Antibody substitutions at the surface of the copper chaperone CopZ

The target was the copper chaperone CopZ: MAEATLQVEGMTCNHCKMSVEKALRGLEGITAVAVDLAAKTAHVTYDPAKVNLEAMKKAVAEAGYEVK

The starting binder was an antibody Fv, made of VH and VL: VH: QVQLPESGPRLVKPSETLSLTCSVSGESVSSDRYLWTWIRQHPGKGLEWIGNILYPENPDYSPSLKTRLTISIDTSKNQFYLRLNSATAADTAVYYCAREAPTPGDDPFDGIVIDVWGQGTTVTVSS VL: DIVMTQSPLSLPVTPGEPASISCRSSQSRLRGNRKIPVDWYLQKPGQSPQLLIYLTSNRFSGVPDRFSGSGSGTYFTLKISRVEAEDVGVYYCMQNTQFPPTFGQGTKVEIK

Predicted structure:
């Protein structure tokens, strides 16, 4: 299992946190997601054989937020 | 079976603090998957979202009420609270506690819905 | 804030006939790329609101199939294919994607 920290712009409220968490949790291979609104980050534990950072960035973008 | 009874004084004098309690049963307020929410309904008007709180202490407040509003959690009592300072007649409403939760199903788009509502409590602000 | 505008505000109905309620949002997208869907709630007389439709077109658990939602962009519709007496109450559309969450004004449905 690998870990990644995504810097996510546009998260300003609890709805934003939950939206980003659901978008990332919907990807096959994700085992844990934790968003930190104050740091504007999403901490992800994942199986790199099943999912990559490009897929994570795309999922966050489709939810309306931007990964730097 | 999640239930969200509201309690608190039904009559509040102008300039005083409106204080309400939501007693949560069937679910823990310390869950990080739900938003514990206050919504009000003005006489003869529609619904207004007031604010919510995410465990442990992450509230969001309606911009129109933010300067007067405090929402808090007490995990030992499994309750969350509304405090609205400097009450005016415009704060007269039915107040609901509620739960906001992620939408069910496998939809790739995120959504948050209000899936549980309390019974509502009427608060009148009058001298 | 996103303004949700419902039409009509009052809808007298005859049981067995169809009914339709519209909701228009002042903004269709969050940051240009996230669609803003609409949820529908019903508040029956003397009751708290209850969820009917989420994400524009999905029926919530226990909601009869005579209720359907549709829409895209800024225009959304709730339809009741055959109105029953138990369907009376106030219907609210809501967006819960762009902060702050906002409701429409409500549409009062009543038997004429």

Numbering is sequential along each chain. Binder residues are marked VH or VL, and unmarked residues belong to CopZ.

The site centred on a helical stretch bearing N14, H15, M18, S19 and K22, with C13 in the loop just before it. CDR-H2 gathered around N14, while CDR-H3 ran from H15 to K22. CDR-L3 met C13 and H15, and CDR-L1 reached a neighbouring patch of G10, A63, G64 and Y65.

All structures and binding outcomes were computed with a model, not measured. Each candidate was made from the current lead, initially the starting Fv.

1. The first candidate changed E to D at position 100 of VH, in CDR-H3, and predicted affinity was about the same. The glutamate had hydrogen-bonded to H15, which the shorter aspartate scarcely reached. VL N96 gained packing against H15, possibly compensating. The substitution was not kept.

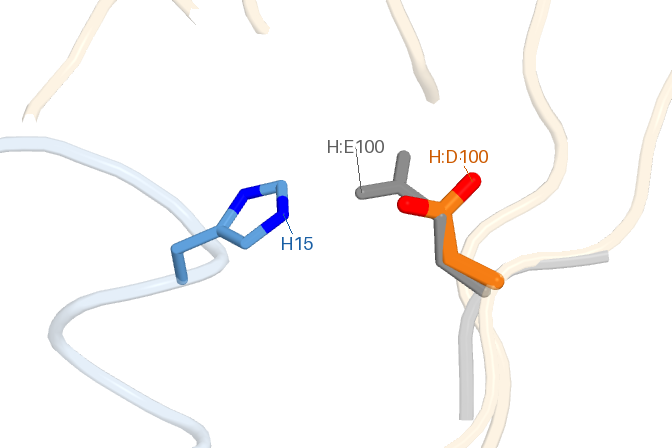
VH E to D at position 100 is shown beside H15, with the old side chain gray, the new one orange and the target blue. In every panel, a dashed line is a polar contact in that particular model; the discussion ignores those that don't recur across predictions.

2. Substituting P to A at position 108 of VH, in CDR-H3, left predicted binding essentially unchanged. Neither residue made a lasting contact with CopZ, so the proline ring appeared dispensable in this loop. The starting Fv remained the current lead.

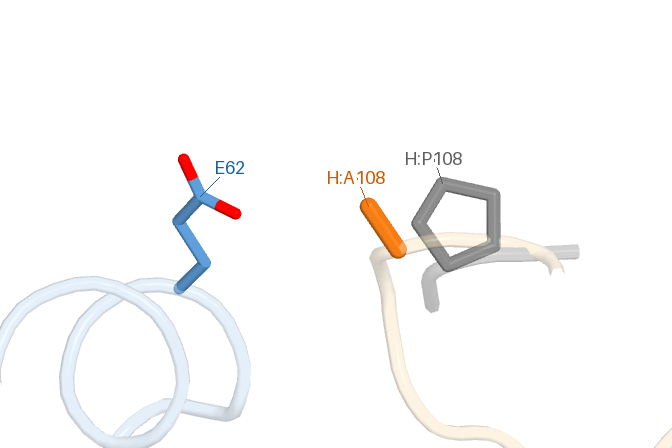
VH P to A at position 108 is shown with E62.

3. With I to V at position 112 of VH, also in CDR-H3, the candidate was level by the score and was set aside. Valine, one carbon smaller, rested against H15 and M18 as isoleucine had. Hydrogen bonds to S19 and K22 were lost elsewhere, while VH F109 gained contact with A63.

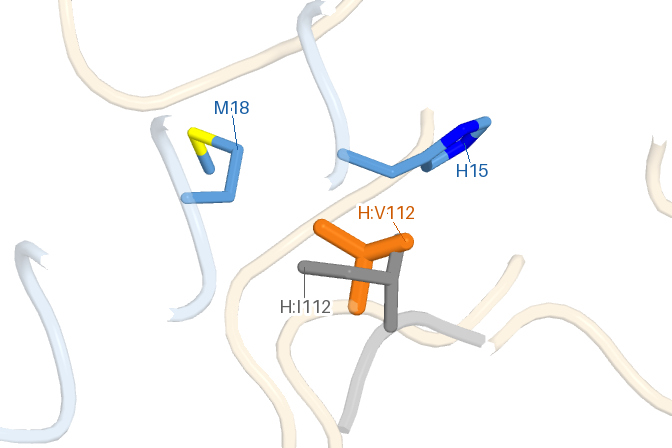
VH I to V at position 112 is shown with H15 and M18.

4. This candidate combined VH substitutions L to R at position 35, D to N at position 60 and I to F at position 112. It was predicted to bind far worse. VH L35 in CDR-H1 and VH I112 had both covered H15 and M18, while VH D60 in CDR-H2 had hydrogen-bonded to N14. No reliable arrangement of the new complex emerged, so crowding by the larger side chains was only a possible cause.

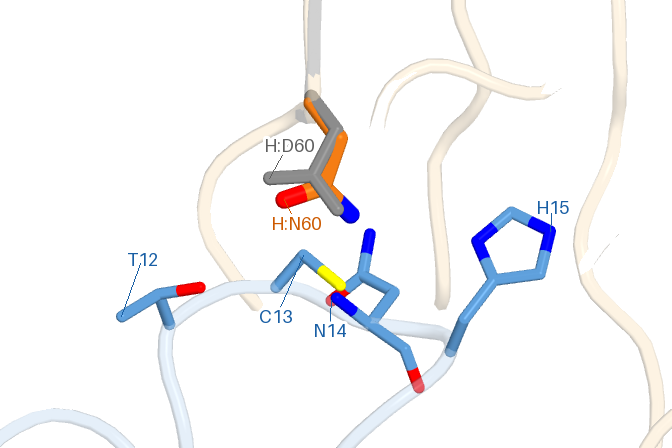
VH D to N at position 60 is overlaid on the earlier pose, near C13, N14 and H15.

5. Changing D to E at position 110 of VH, in CDR-H3, made little difference to predicted affinity and was not adopted. Aspartate had hydrogen-bonded to the side chain and backbone of S19, whereas the longer glutamate lay against K22. Those bonds to S19 therefore seemed replaceable.

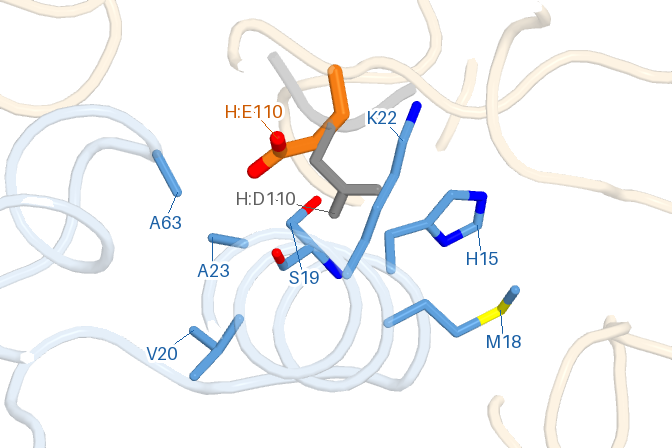
VH D to E at position 110 is shown among residues including S19, K22 and A63.

6. Next came Y to A at position 34, D to N at position 60 and P to R at position 102, all in VH. Predicted affinity fell steeply, and the model could not place the binder with confidence. VH Y34 had grazed M18, and VH P102 had packed against it. As in candidate 4, VH D60 lost its charge and exchanged a hydrogen-bond acceptor for a donor beside N14, a suspicious pattern but not an isolated test.

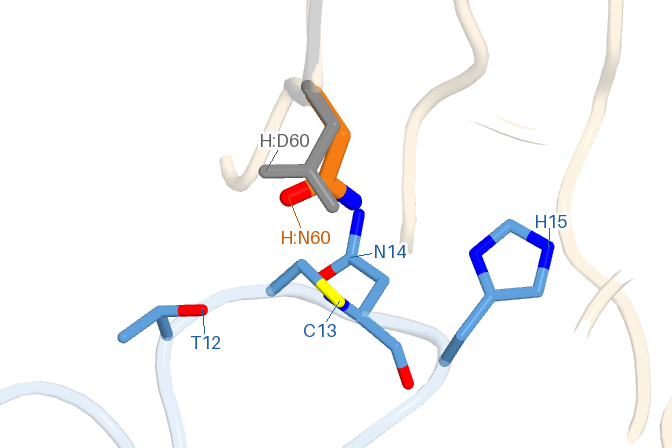
VH D to N at position 60 is superimposed on the earlier pose, with T12 through H15.

7. The VH substitutions N to W at position 58, E to H at position 100 and I to N at position 112 gave a much poorer predicted binder. VH N58 had bonded to N14 through its backbone, VH E100 had bonded to H15, and VH I112 had covered H15 and M18. Removing both an acid and a nonpolar neighbour from H15 may have been costly, but there was no dependable structure to check.

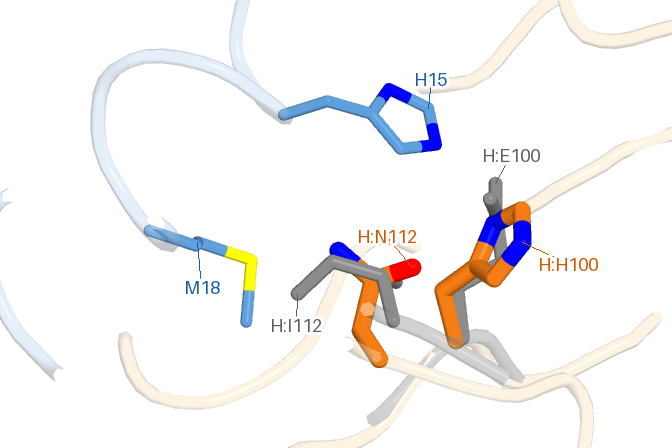
VH I to N at position 112 and E to H at position 100 are laid onto the earlier pose, beside H15 and M18.

8. After F to A at position 99 of VL, in CDR-L3, predicted affinity held steady. The ring had leaned on C13, and alanine made no persistent contact, suggesting that this packing contributed little. The current lead kept its phenylalanine.

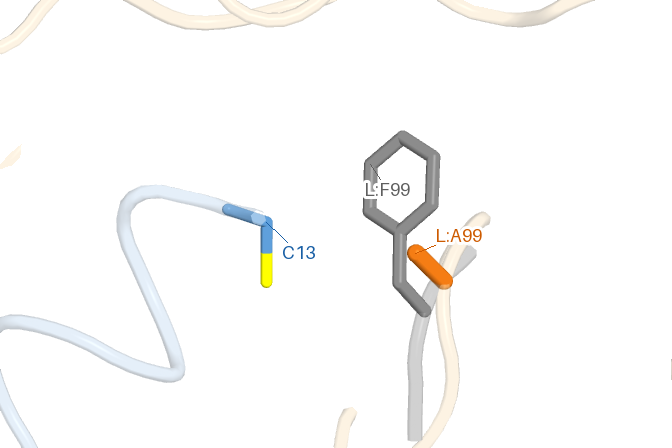
VL F to A at position 99 is shown with C13.

9. A candidate with VH L to W at position 35, I to L at position 53 and T to N at position 103 was far inferior by the score. VH L35 had sat against N14, H15 and M18, VH I53 had only brushed N14, and VH T103 had hydrogen-bonded to K22. The new binding geometry was uncertain. Excess bulk at VH position 35 would fit both this result and candidate 4.

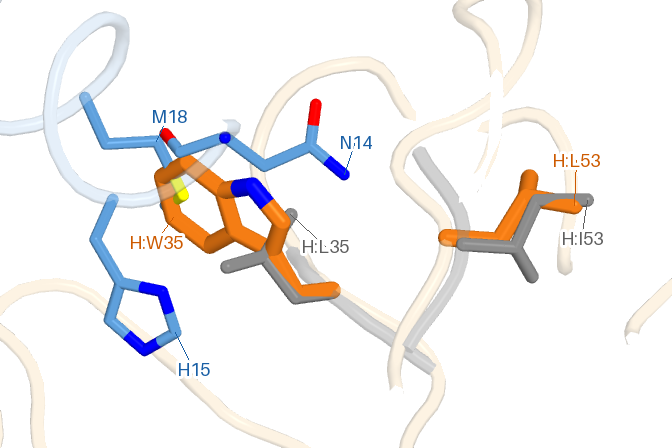
VH L to W at position 35 and I to L at position 53 are overlaid on the earlier pose, with N14, H15 and M18.

10. VH Y to R at position 34 and G to L at position 111, together with VL F to W at position 99, were predicted to bind about equally well. The VH positions gave up faint contacts with M18 and K22, and tryptophan preserved the packing on C13. A new salt bridge from VH D110 to K22 may have offset lost hydrogen bonds to S19 and K22. None was carried forward.

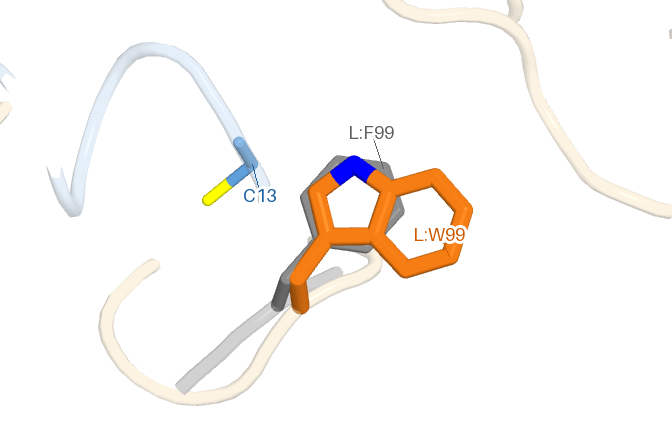
VL F to W at position 99 is shown with C13.

11. Within CDR-H3, VH received F to P at position 109, D to F at position 110 and I to V at position 112. Predicted affinity rose sharply, and this became the current lead. Where the aspartate had bonded to S19, VH F110 packed against E62 and A63. VH P109 made a backbone-to-backbone hydrogen bond with A23, replacing marginal contacts, and the backbones of VH G105 and VH G111 bonded to K22 and S19. VH V112 still covered H15 and M18 and had been neutral alone. The gain thus plausibly came from a reshaped loop that added aromatic packing while still giving S19 a partner.

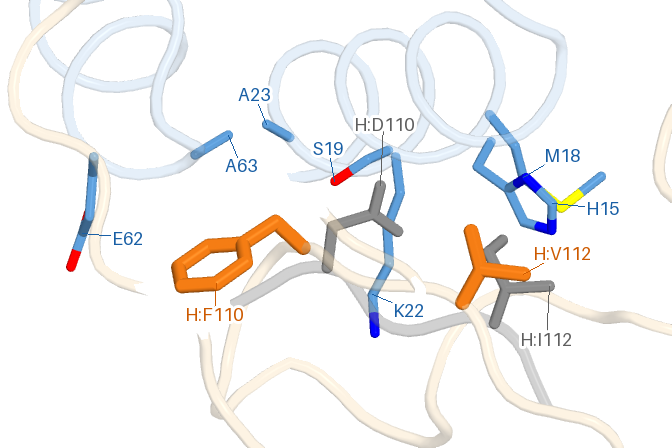
VH D to F at position 110 and I to V at position 112 are shown with residues including H15, M18, E62 and A63.

12. This candidate carried VH A to S at position 101, G to Y at position 105 and P to V at position 109, plus VL R to E at position 34. Its predicted affinity was much lower. The backbone bonds from VH positions 105 and 109 to K22 and A23 disappeared, as did the hold of VL R34 on G64 and Y65. Glycine and proline may have set the loop's shape, and an acid may have been unwelcome in the region of E62, but these effects could not be separated.

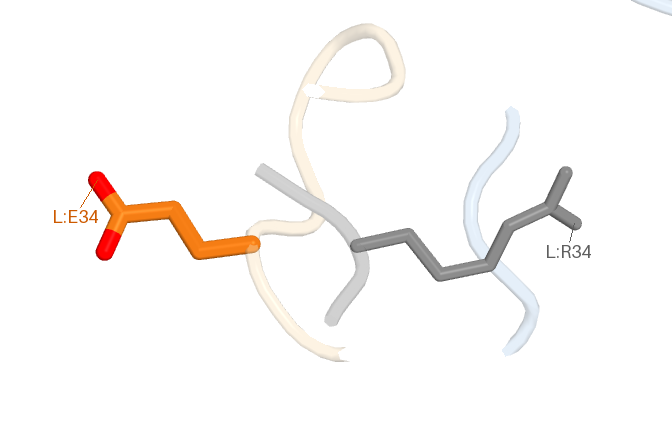
VL R to E at position 34 is shown with the old binder laid onto the new pose and no target residue near enough to draw.

13. VH D to L at position 60 was joined by VL R to Y at position 31, R to S at position 34 and F to L at position 99. The result was predicted to bind far worse and had no trustworthy placement. Leucine could not supply the side-chain hydrogen bonds that VH D60 had made to N14. The contacts of VL R34 with G64 and Y65 were also at stake, so the cause remained open.

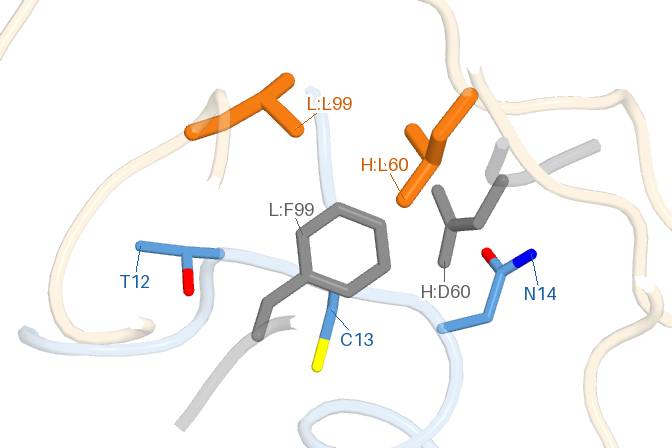
VH D to L at position 60 and VL F to L at position 99 are shown with T12, C13 and N14.

14. P to A at position 108 of VH was tried again, now beside VH P109, and gave a better predicted binder that became the current lead. The proline's backbone bond to K22 dwindled to a slight touch, and the bond to A23 was lost. In exchange, VH P109 settled against E62, and VL R34 packed against A61 and bonded to its backbone. Relaxing a stiff pair of prolines might explain why a substitution that was neutral in candidate 2 helped here.

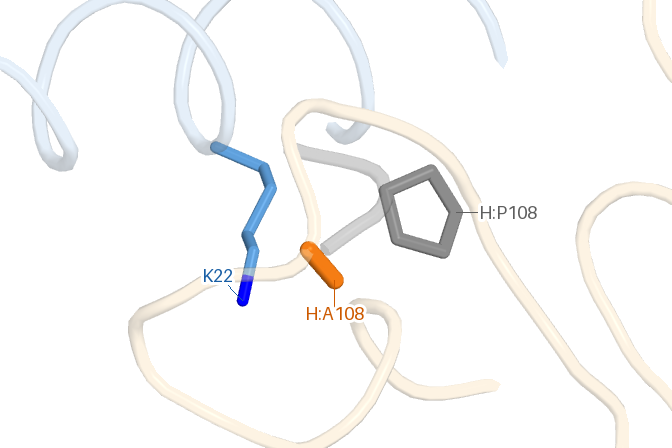
VH P to A at position 108 is shown with K22.

15. The next candidate combined VH L to G at position 35, E to D at position 100 and A to S at position 101 with VL T to I at position 97. It was superior by the score and became the current lead. Glycine gave up the leucine's packing on N14 and M18, but VH L54 gained contact with both. VH D100 kept the hydrogen bond to H15 and also met M18, while VH N52 gained a bond to H15. The other two positions stayed peripheral. Smaller side chains may have let CDR-H2 approach more closely, though no single substitution could be credited.

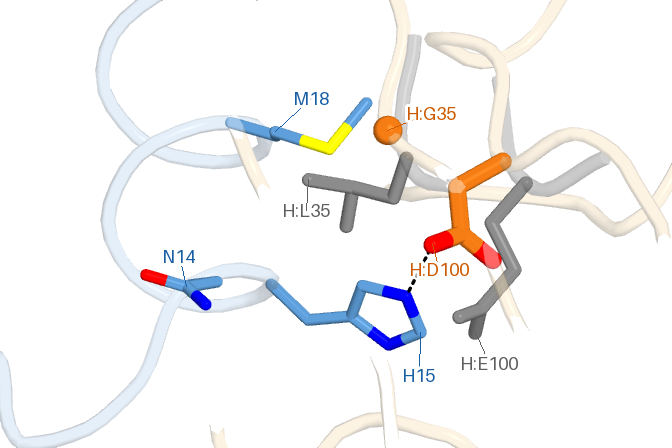
VH E to D at position 100 and L to G at position 35 are shown with N14, H15 and M18.

16. With VH G to W at position 35, D to F at position 100 and V to S at position 112, plus VL N to S at position 96, predicted affinity fell heavily. VH D100 and VL N96 had both hydrogen-bonded to H15, with VH V112 packed alongside. Large rings and lost polar partners probably disrupted this arrangement, although the modelled complex was too uncertain to show how.

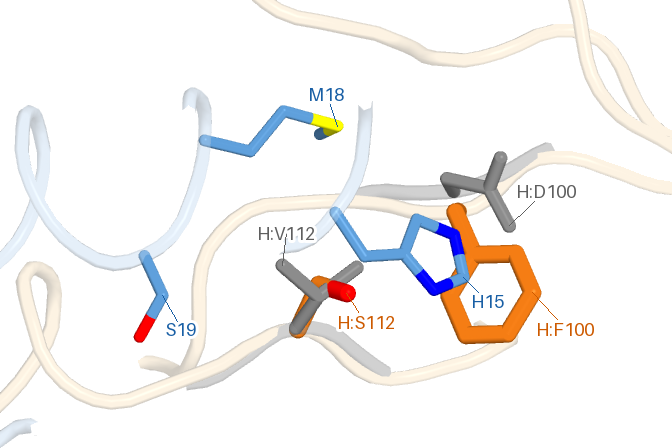
VH V to S at position 112 and D to F at position 100 are laid onto the earlier pose, with H15, M18 and S19.

17. Substituting VH D to G at position 32, F to L at position 110 and G to A at position 111 produced a far poorer predicted binder. Leucine lay against K22 and A23 instead of E62 and A63, and alanine lost the glycine's backbone bond to S19. VH position 32 remained at the fringe. Either the flat ring or the glycine's backbone freedom may have been needed to seat the loop.

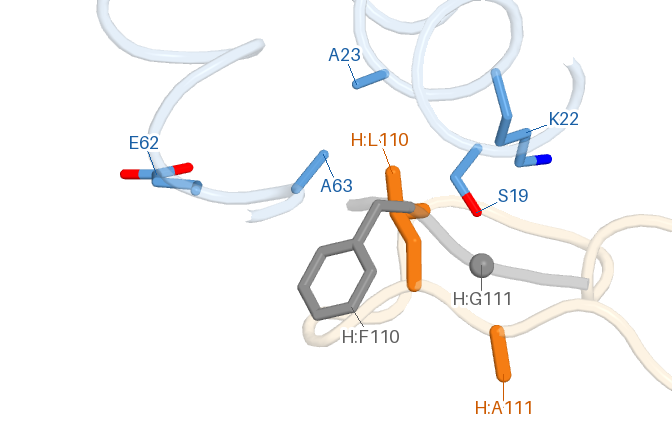
VH F to L at position 110 and G to A at position 111 are shown with S19, K22, A23, E62 and A63.

18. A candidate bearing VH N to S at position 52, A to Y at position 108 and F to N at position 110 was predicted to bind much worse. The shorter serine lost the hydrogen bonds to N14 and H15, and tyrosine found no stable partner. Asparagine only skimmed the surface where VH F110 had packed against E62 and A63. Weakening two parts of the interface at once was the likely explanation.

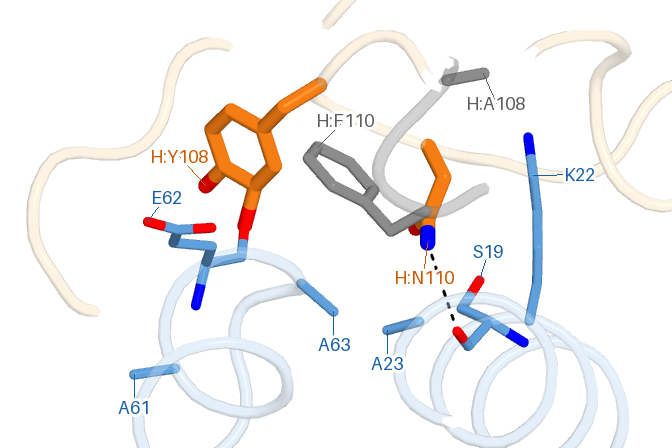
VH F to N at position 110 and A to Y at position 108 are shown with residues including K22, E62 and A63.

Candidate 15 was the best design overall and was predicted to bind far better than the start. It accumulated the substitutions of candidates 11, 14 and 15, leaving G35, D100, S101, A108, P109, F110 and V112 in VH, and I97 in VL.

Its sequence was: VH: QVQLPESGPRLVKPSETLSLTCSVSGESVSSDRYGWTWIRQHPGKGLEWIGNILYPENPDYSPSLKTRLTISIDTSKNQFYLRLNSATAADTAVYYCARDSPTPGDDAPFGVVIDVWGQGTTVTVSS VL: DIVMTQSPLSLPVTPGEPASISCRSSQSRLRGNRKIPVDWYLQKPGQSPQLLIYLTSNRFSGVPDRFSGSGSGTYFTLKISRVEAEDVGVYYCMQNIQFPPTFGQGTKVEIK

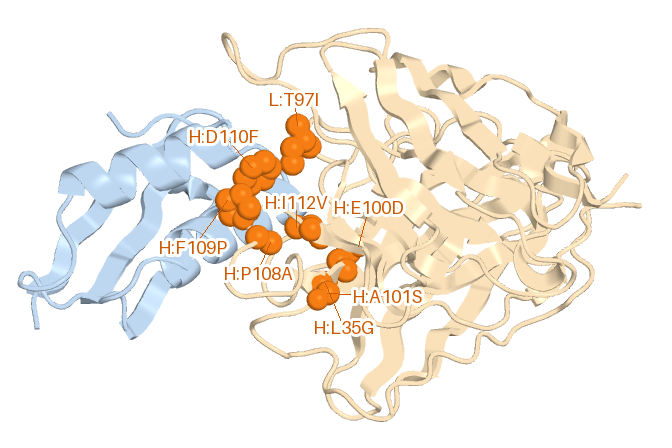
The whole final complex is shown with CopZ pale blue, the binder pale orange and the side chains that differ from the start as orange spheres.

The predictions favoured compact polar partners around N14 and H15: VH N52, VH D60, VH D100 and VL N96. Beside them, they favoured modest aliphatic side chains against M18, namely VH L54 and valine or isoleucine at VH position 112, with glycine or leucine at VH position 35. Farther along, the preferred CDR-H3 offered backbone hydrogen bonds to S19 and K22 through VH G111, VH T103 and VH G105. It placed VH P109, preceded by alanine, against E62, and the aromatic VH F110 against E62 and A63. VL R34 bonded to the target backbone nearby, whereas the ring of VL F99 appeared optional.

The predictions disfavoured candidates that replaced VH D60 or VL R34, put large or aromatic residues at VH positions 35 or 100, made VH position 112 polar or aromatic, or removed VH F110 or the glycines of the reshaped loop. Those warnings all came from combined substitutions, so they applied more firmly to the pattern than to any one residue: keep N14 and H15 hydrogen-bonded and uncrowded, and preserve the loop that lays a ring against E62 and A63.